User: A phenylalanine on one strand of this target, an archaeal antibiotic biosynthesis monooxygenase, meets several residues of my nanobody.
The target is: MTITLIATMSIREGMMEDAKKALKEGVPKVLANEPGLLEYSPHTVGGKGNENLIIFYEIYKDQEAQKIHGENQRKFDFMHTFGRYVDRNVPVDFKFCSKIL
The starting nanobody is: QVQLQESGGGLVQAGGSLRLSCAASGRTSSINYMGWFRQAPGKEREFVAAVETGFGWTYNADSVKGRFTISRDNAKNTVSLQMNSLKPEDTAVYYCAAGTSSGFSSDDYDYWGQGTQVTVSS

In silico complex, binder last:
Amino acid sequence: MTITLIATMSIREGMMEDAKKALKEGVPKVLANEPGLLEYSPHTVGGKGNENLIIFYEIYKDQEAQKIHGENQRKFDFMHTFGRYVDRNVPVDFKFCSKIL
Amino acid sequence: QVQLQESGGGLVQAGGSLRLSCAASGRTSSINYMGWFRQAPGKEREFVAAVETGFGWTYNADSVKGRFTISRDNAKNTVSLQMNSLKPEDTAVYYCAAGTSSGFSSDDYDYWGQGTQVTVSS
């Protein structure tokens, strides 16, 4: 059974372009290294007040794929680099989702 | 469903260091945050530090930034708080907490340890 997760984070003032560059470099490497990670896509968010938000849309093949991803995040340098641009005064929000259809 | 057990509290001189540990057991798969709160006599419980389980990122209250470091050992389901450059103001009961919600408020955490006393003498 697949696992769907939406993770929302806030980017530090003035750091969005640096954050995007880090994501453009790092995300394809994660996907290439994790065949069980079916979707791993960061998005900007439209609308007033959302200028510094990034949302990750994530789908895992199963719980094992999710565990592998979690273990790999400690290893990947891009997550430490990207993490420097995240506003650490705002907690990352995690929502586990189920398809209606 | 989740049990938390703190260890490592004690008495230390100002300027000294302590390391707290918290072991989690039970149904831990839904935990999104683990962290530490503290409560000094006559004060409200306050956020100290947390680590989120998804990206592994850490968060510290302003009062302890640069002095306290939270870390997580996934293999043992433990979280630790390294406390350096301790001050008398850090004297409190320290509580391990775990939650399914996101945040830095005590209301965001569902599971709590019994607390461990940290006393910093001048």
What surrounds that ring?

Model: That is the target's F94, which touches binder residues N32, Y33, E52 and F55, numbering each chain sequentially. The site also includes a helical stretch around M79 and a loop carrying R88 and P91. All structures and binding changes here are model predictions, not experimental observations.

User: The binder's Y59, in CDR2, rests against the target's R88 and P91. What does Y59->F do?

Model: The variant scores below the parent, the best design so far, and has no reliable pose. Only the hydroxyl is removed, so a polar group may be useful beside this loop.

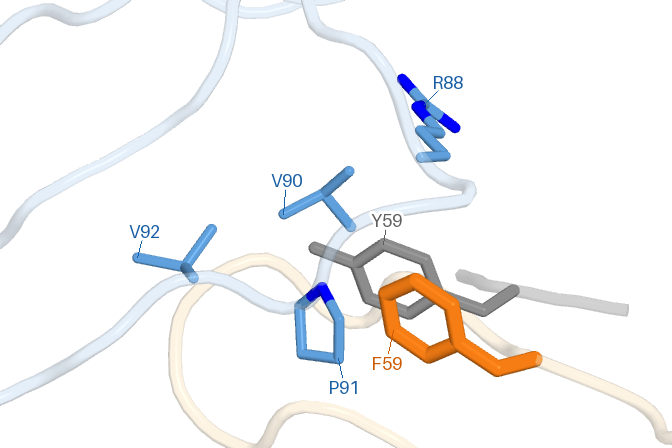
Y59->F near the target's R88, V90, P91 and V92, with the old side chain gray, the new one orange and target residues blue. Throughout, dashed lines are the polar contacts of just the one model drawn; the text goes by what most predictions agree on, which may be fewer bonds.

User: The binder's W57 lies against target residues M9, M79, F82, G83, V86, R88 and V92. How about W57->Y?

Model: Predicted binding is reduced, and the model cannot place the binder with confidence. A single ring probably covers this broad, mostly nonpolar patch less well than the indole.

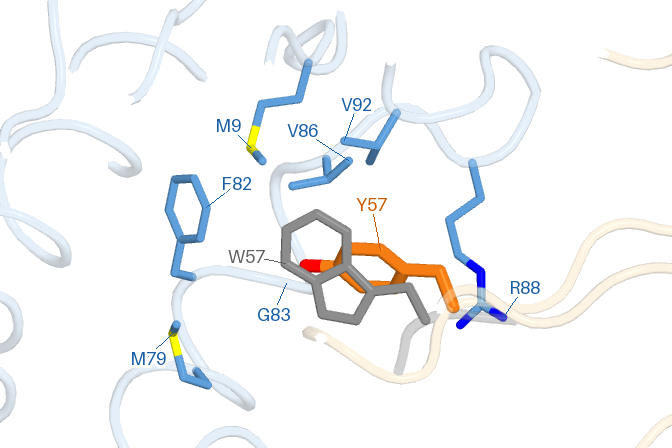
W57->Y among the target's M9, M79, F82, V86 and R88.

User: G54, also in CDR2, only grazes the target's Q73 and F94. What happens with G54->W?

Model: It comes out ahead in the prediction and becomes the parent. W54 contacts target A7, M9, F56, E58, Q73, M79 and F94, and hydrogen bonds to Q73. The binder's F55 moves from Q73 and F94 toward F82 and G83. The indole likely fills space that glycine leaves empty.

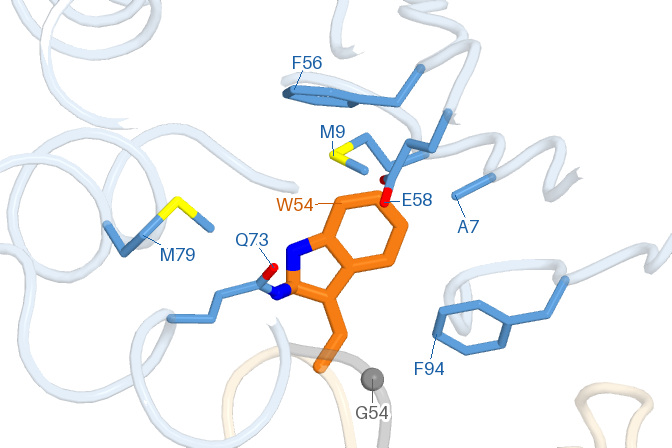
G54->W with the target's A7, M9, F56, E58, Q73, M79 and F94.

User: With that tryptophan reaching as far as the target's A7 and F56, what about W54->I?

Model: Predicted binding is essentially unchanged, so W54 stays. Isoleucine keeps the backbone hydrogen bond to Q73 and lies against F94 and F96, while the binder's E52 regains F94. A smaller hydrophobic residue apparently serves too, with its neighbors adjusting.

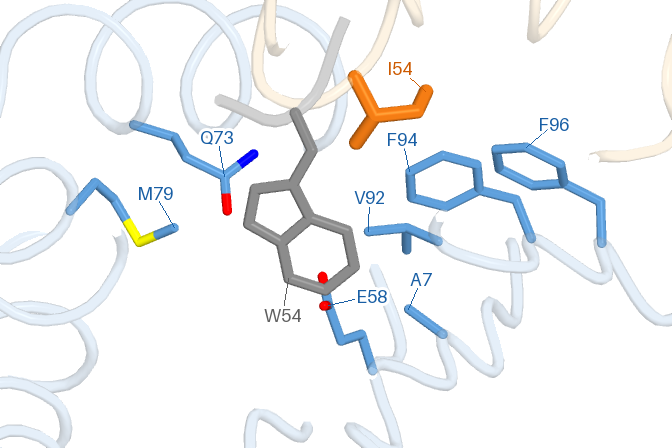
W54->I beside the target's Q73, F94 and F96.

User: In CDR3, S102 touches the target's D93. How does S102->E fare?

Model: It scores level with the parent and is not kept. The glutamate contacts P91 instead of D93, perhaps avoiding the like charge, and finds no positive partner.

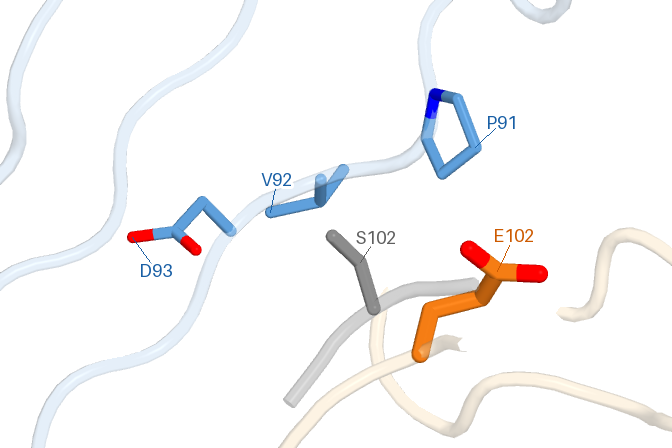
S102->E near the target's P91, V92 and D93.

User: In this parent, Y59 only brushes the target's R88 and P91. What about Y59->N?

Model: The prediction shows no real difference, and tyrosine remains. Asparagine sits against R88, so a neutral polar side chain seems able to replace the ring here.

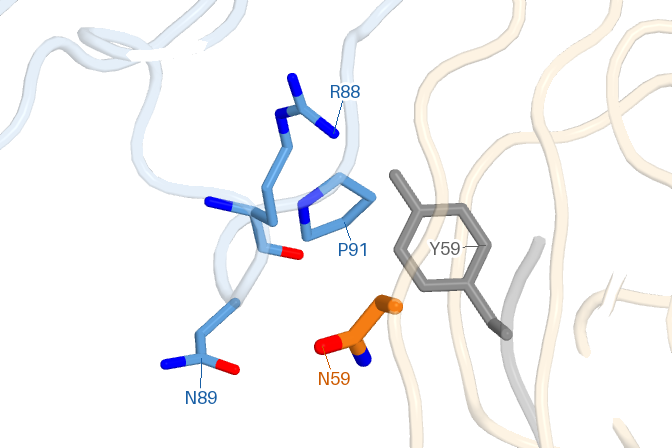
Y59->N next to the target's R88, N89 and P91.

User: N32, in CDR1, leans on the target's F94 and F96. What does N32->W give?

Model: The change is computed to be unfavorable. Tryptophan touches the same rings, but the binder's S29 loses its backbone hydrogen bond to Q66, and S30 leaves F96. Bulk may crowd the loop, although those contacts also vanish in neutral variants.

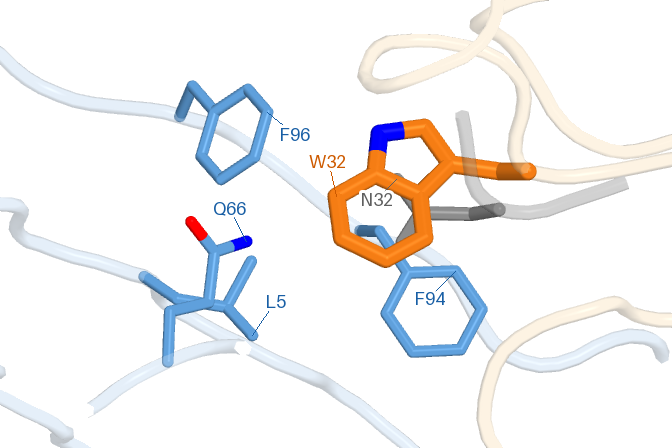
N32->W with the target's L5, Q66, F94 and F96.

User: Y59 still has its light contact with the target's R88 and P91. And Y59->E?

Model: It is predicted to destabilize the complex. The glutamate forms a salt bridge with R88, but the binder's W54 loses its backbone bond to Q73 and F104 leaves P91. The ion pair may not repay the cost of taking both charges partly out of water.

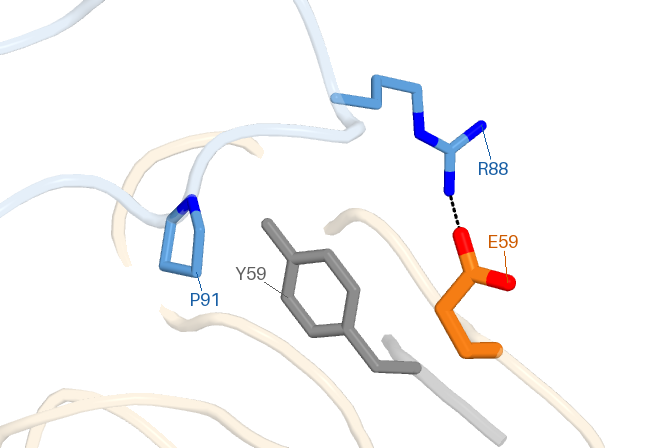
Y59->E beside the target's R88 and P91.

User: The binder's F55 now touches target M9, M79, F82, G83, V86 and V92. What follows from F55->T?

Model: The variant scores far below the parent, with no dependable pose. Threonine is probably too short and polar to cover these hydrophobic residues.

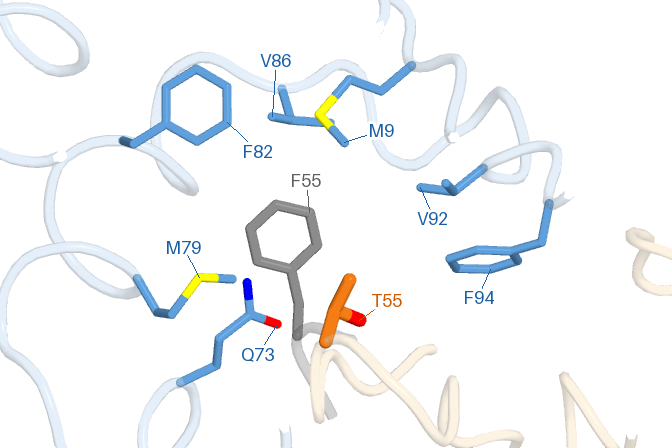
F55->T among the target's M9, M79, F82, V86 and V92.

User: Returning to N32 and its contact with the target's F94 and F96, what about N32->L?

Model: Predicted binding is improved, and L32 is carried forward. It meets the same phenylalanines, while the binder's Y59 gains a hydrogen bond to the R88 backbone and W57 reaches D87. Leucine is close to asparagine in shape but nonpolar, which plausibly suits aromatic neighbors without tryptophan's bulk.

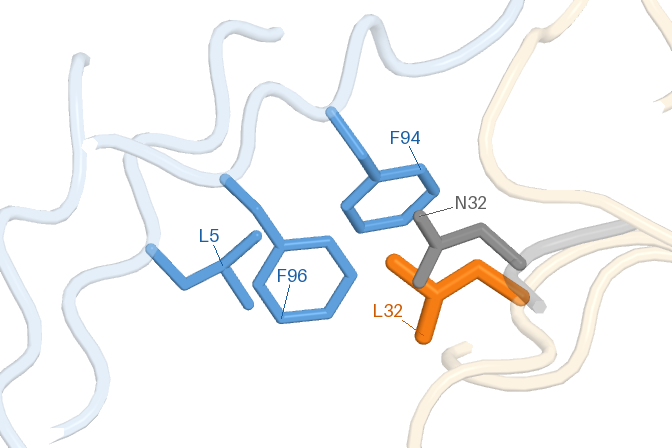
N32->L near the target's L5, F94 and F96.

User: So Y59 bonds to the target's R88 backbone, and it also touches P91. What does Y59->G do?

Model: It falls far behind in the prediction, and no trustworthy pose emerges. Glycine removes the side chain and may loosen the binder's strand. Together, the variants here suggest a preference for an uncharged side chain that can hydrogen bond.

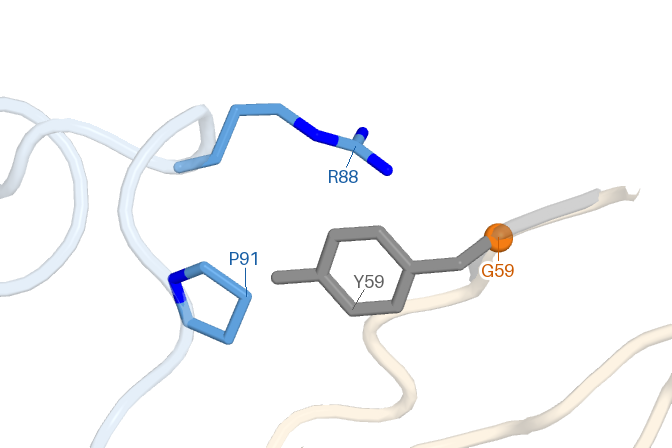
Y59->G, overlaid on the parent's pose, with the target's R88 and P91.

User: F55 remains on the patch around the target's M9, M79 and F82. What about F55->Y?

Model: This scores far above the parent and replaces it. The pose shifts: Y55 keeps M9 and M79 but trades F82, G83, V86 and V92 for Q73 and F94. The binder's W54 leaves A7 and M9 for L5, and E52 returns to F94. The hydroxyl may favor the more polar surroundings near Q73, though no hydrogen bond is evident, and the gain could belong to the whole rearrangement.

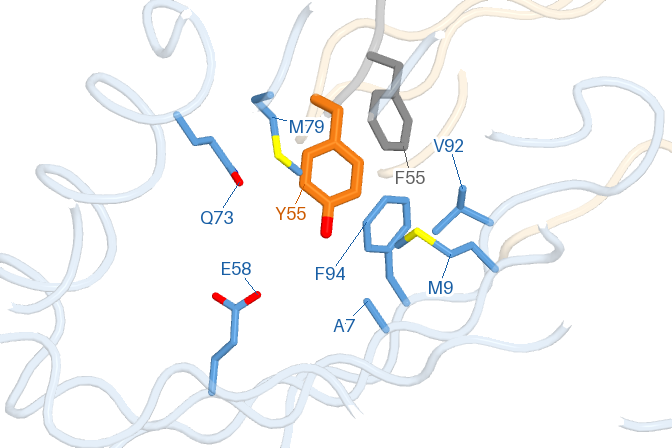
F55->Y with the target's M9, Q73, M79 and F94.

User: The binder's G56 has no lasting contact with the target. How does G56->D compare?

Model: It is computed to be neutral, so glycine stays. The aspartate touches the target's R74, but the binder's R72 also comes near that arginine, and attraction and repulsion may cancel.

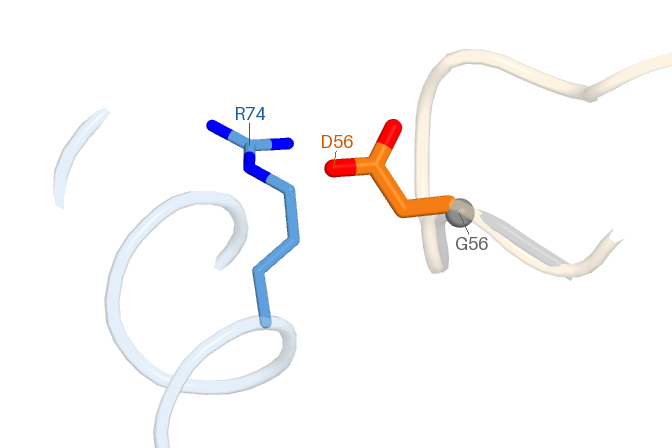
G56->D beside the target's R74.

User: Y55 sits among the target's M9, Q73, M79 and F94. What happens with Y55->M?

Model: The variant comes out behind in the prediction. Methionine holds Q73 and M79 and adds R74, but loses M9 and F94. A flat ring seems to span this space better than a flexible chain.

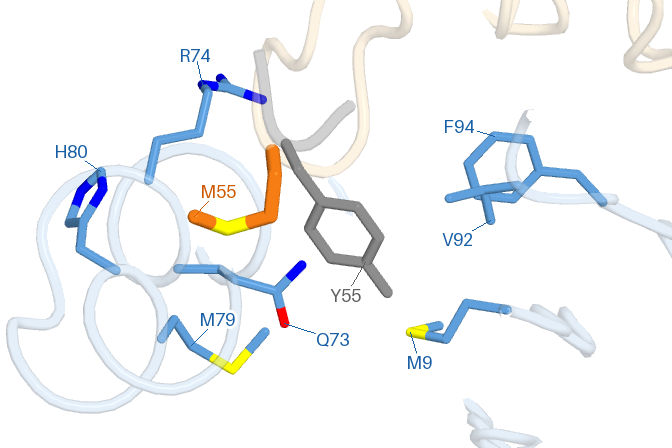
Y55->M near the target's M9, Q73, R74, M79 and F94.

User: L32 rests on the target's F94 and F96. And L32->M?

Model: Predicted binding is sharply reduced. Methionine touches both rings too, so its own contacts do not explain the drop. The binder's W54, however, loses Y60, Q73 and F96, suggesting that the shape at position 32 affects how the tryptophan sits.

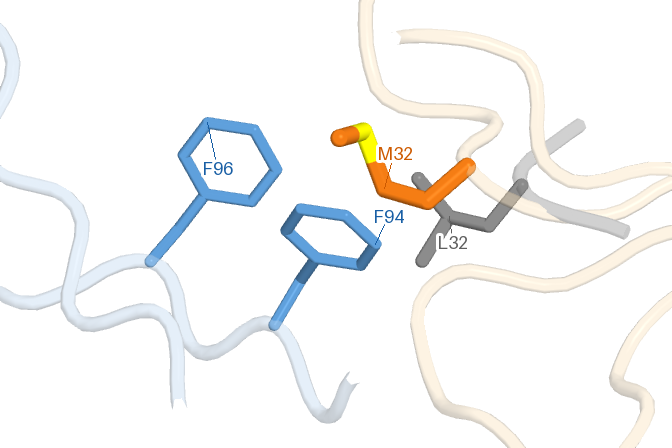
L32->M against the target's F94 and F96.

User: The binder's E52 touches the target's F94. What does E52->D do?

Model: It is predicted to stabilize the complex and becomes the parent. Aspartate still touches F94, the binder's W54 gains H69, and Y33 and Y59 let go of P91. The shorter side chain may let CDR2 settle better, but the contacts give no clear reason.

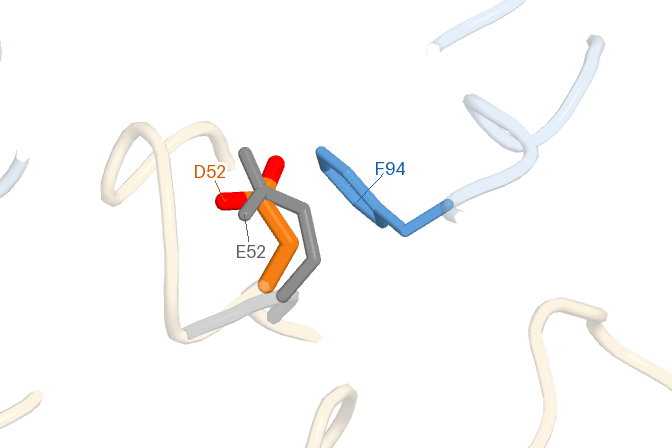
E52->D next to the target's F94.

User: Y33, in CDR1, hydrogen bonds to the target's V92 backbone and lies against F94. What about Y33->L?

Model: The change is computed to be strongly unfavorable. Leucine makes no stable target contact, and the binder's S102 loses both D93 and its hydrogen bond to the F94 backbone. Tyrosine's reach and hydroxyl probably help hold both loops against this strand.

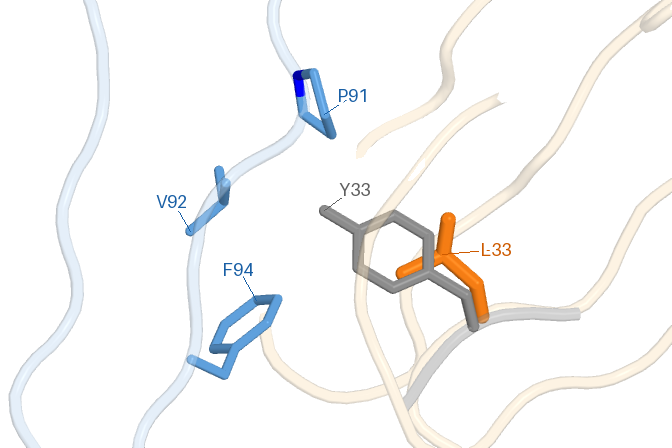
Y33->L with the target's P91, V92 and F94.

User: Which design is best overall?

Model: The one carrying N32->L/E52->D/G54->W/F55->Y, which scores far above the start and has a confidently predicted interface.
Its sequence is: QVQLQESGGGLVQAGGSLRLSCAASGRTSSILYMGWFRQAPGKEREFVAAVDTWYGWTYNADSVKGRFTISRDNAKNTVSLQMNSLKPEDTAVYYCAAGTSSGFSSDDYDYWGQGTQVTVSS

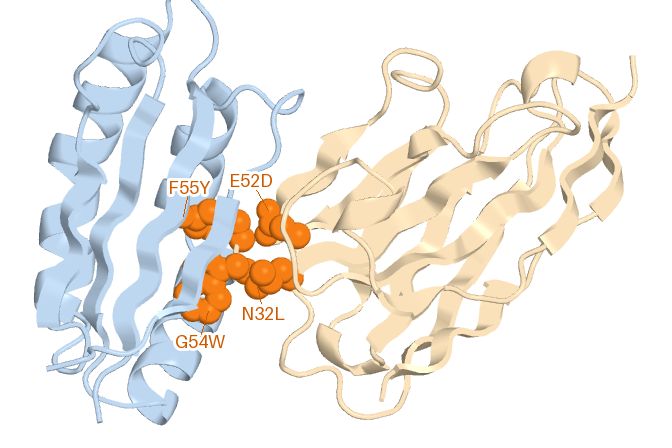
The final complex, with the target pale blue, the binder pale orange and side chains that differ from the start as orange spheres.

User: What does this target want from a binder?

Model: The predictions favor close packing around the target's F94, mostly from CDR1 and CDR2. Binder position 54 wants a substantial hydrophobic side chain, with tryptophan and isoleucine about equal in the earlier pose. Position 55 does best with tyrosine, between the target's M9, Q73, M79 and F94, and 57 prefers tryptophan over the patch around F82 and V86. Leucine suits 32, against F94 and F96, and aspartate beats glutamate at 52.

Along the target's stretch from R88 to F94, the predictions favor neutral polar groups: the binder's Y33 and S102 bond to the target backbone, and tyrosine or asparagine at 59 sits beside R88. They argue against shrinking the aromatics at 33, 55 and 57, against tryptophan or methionine at 32, and against phenylalanine, glutamate or glycine at 59. New negative charges at 56, 59 or 102 bring no predicted gain, even when a salt bridge forms.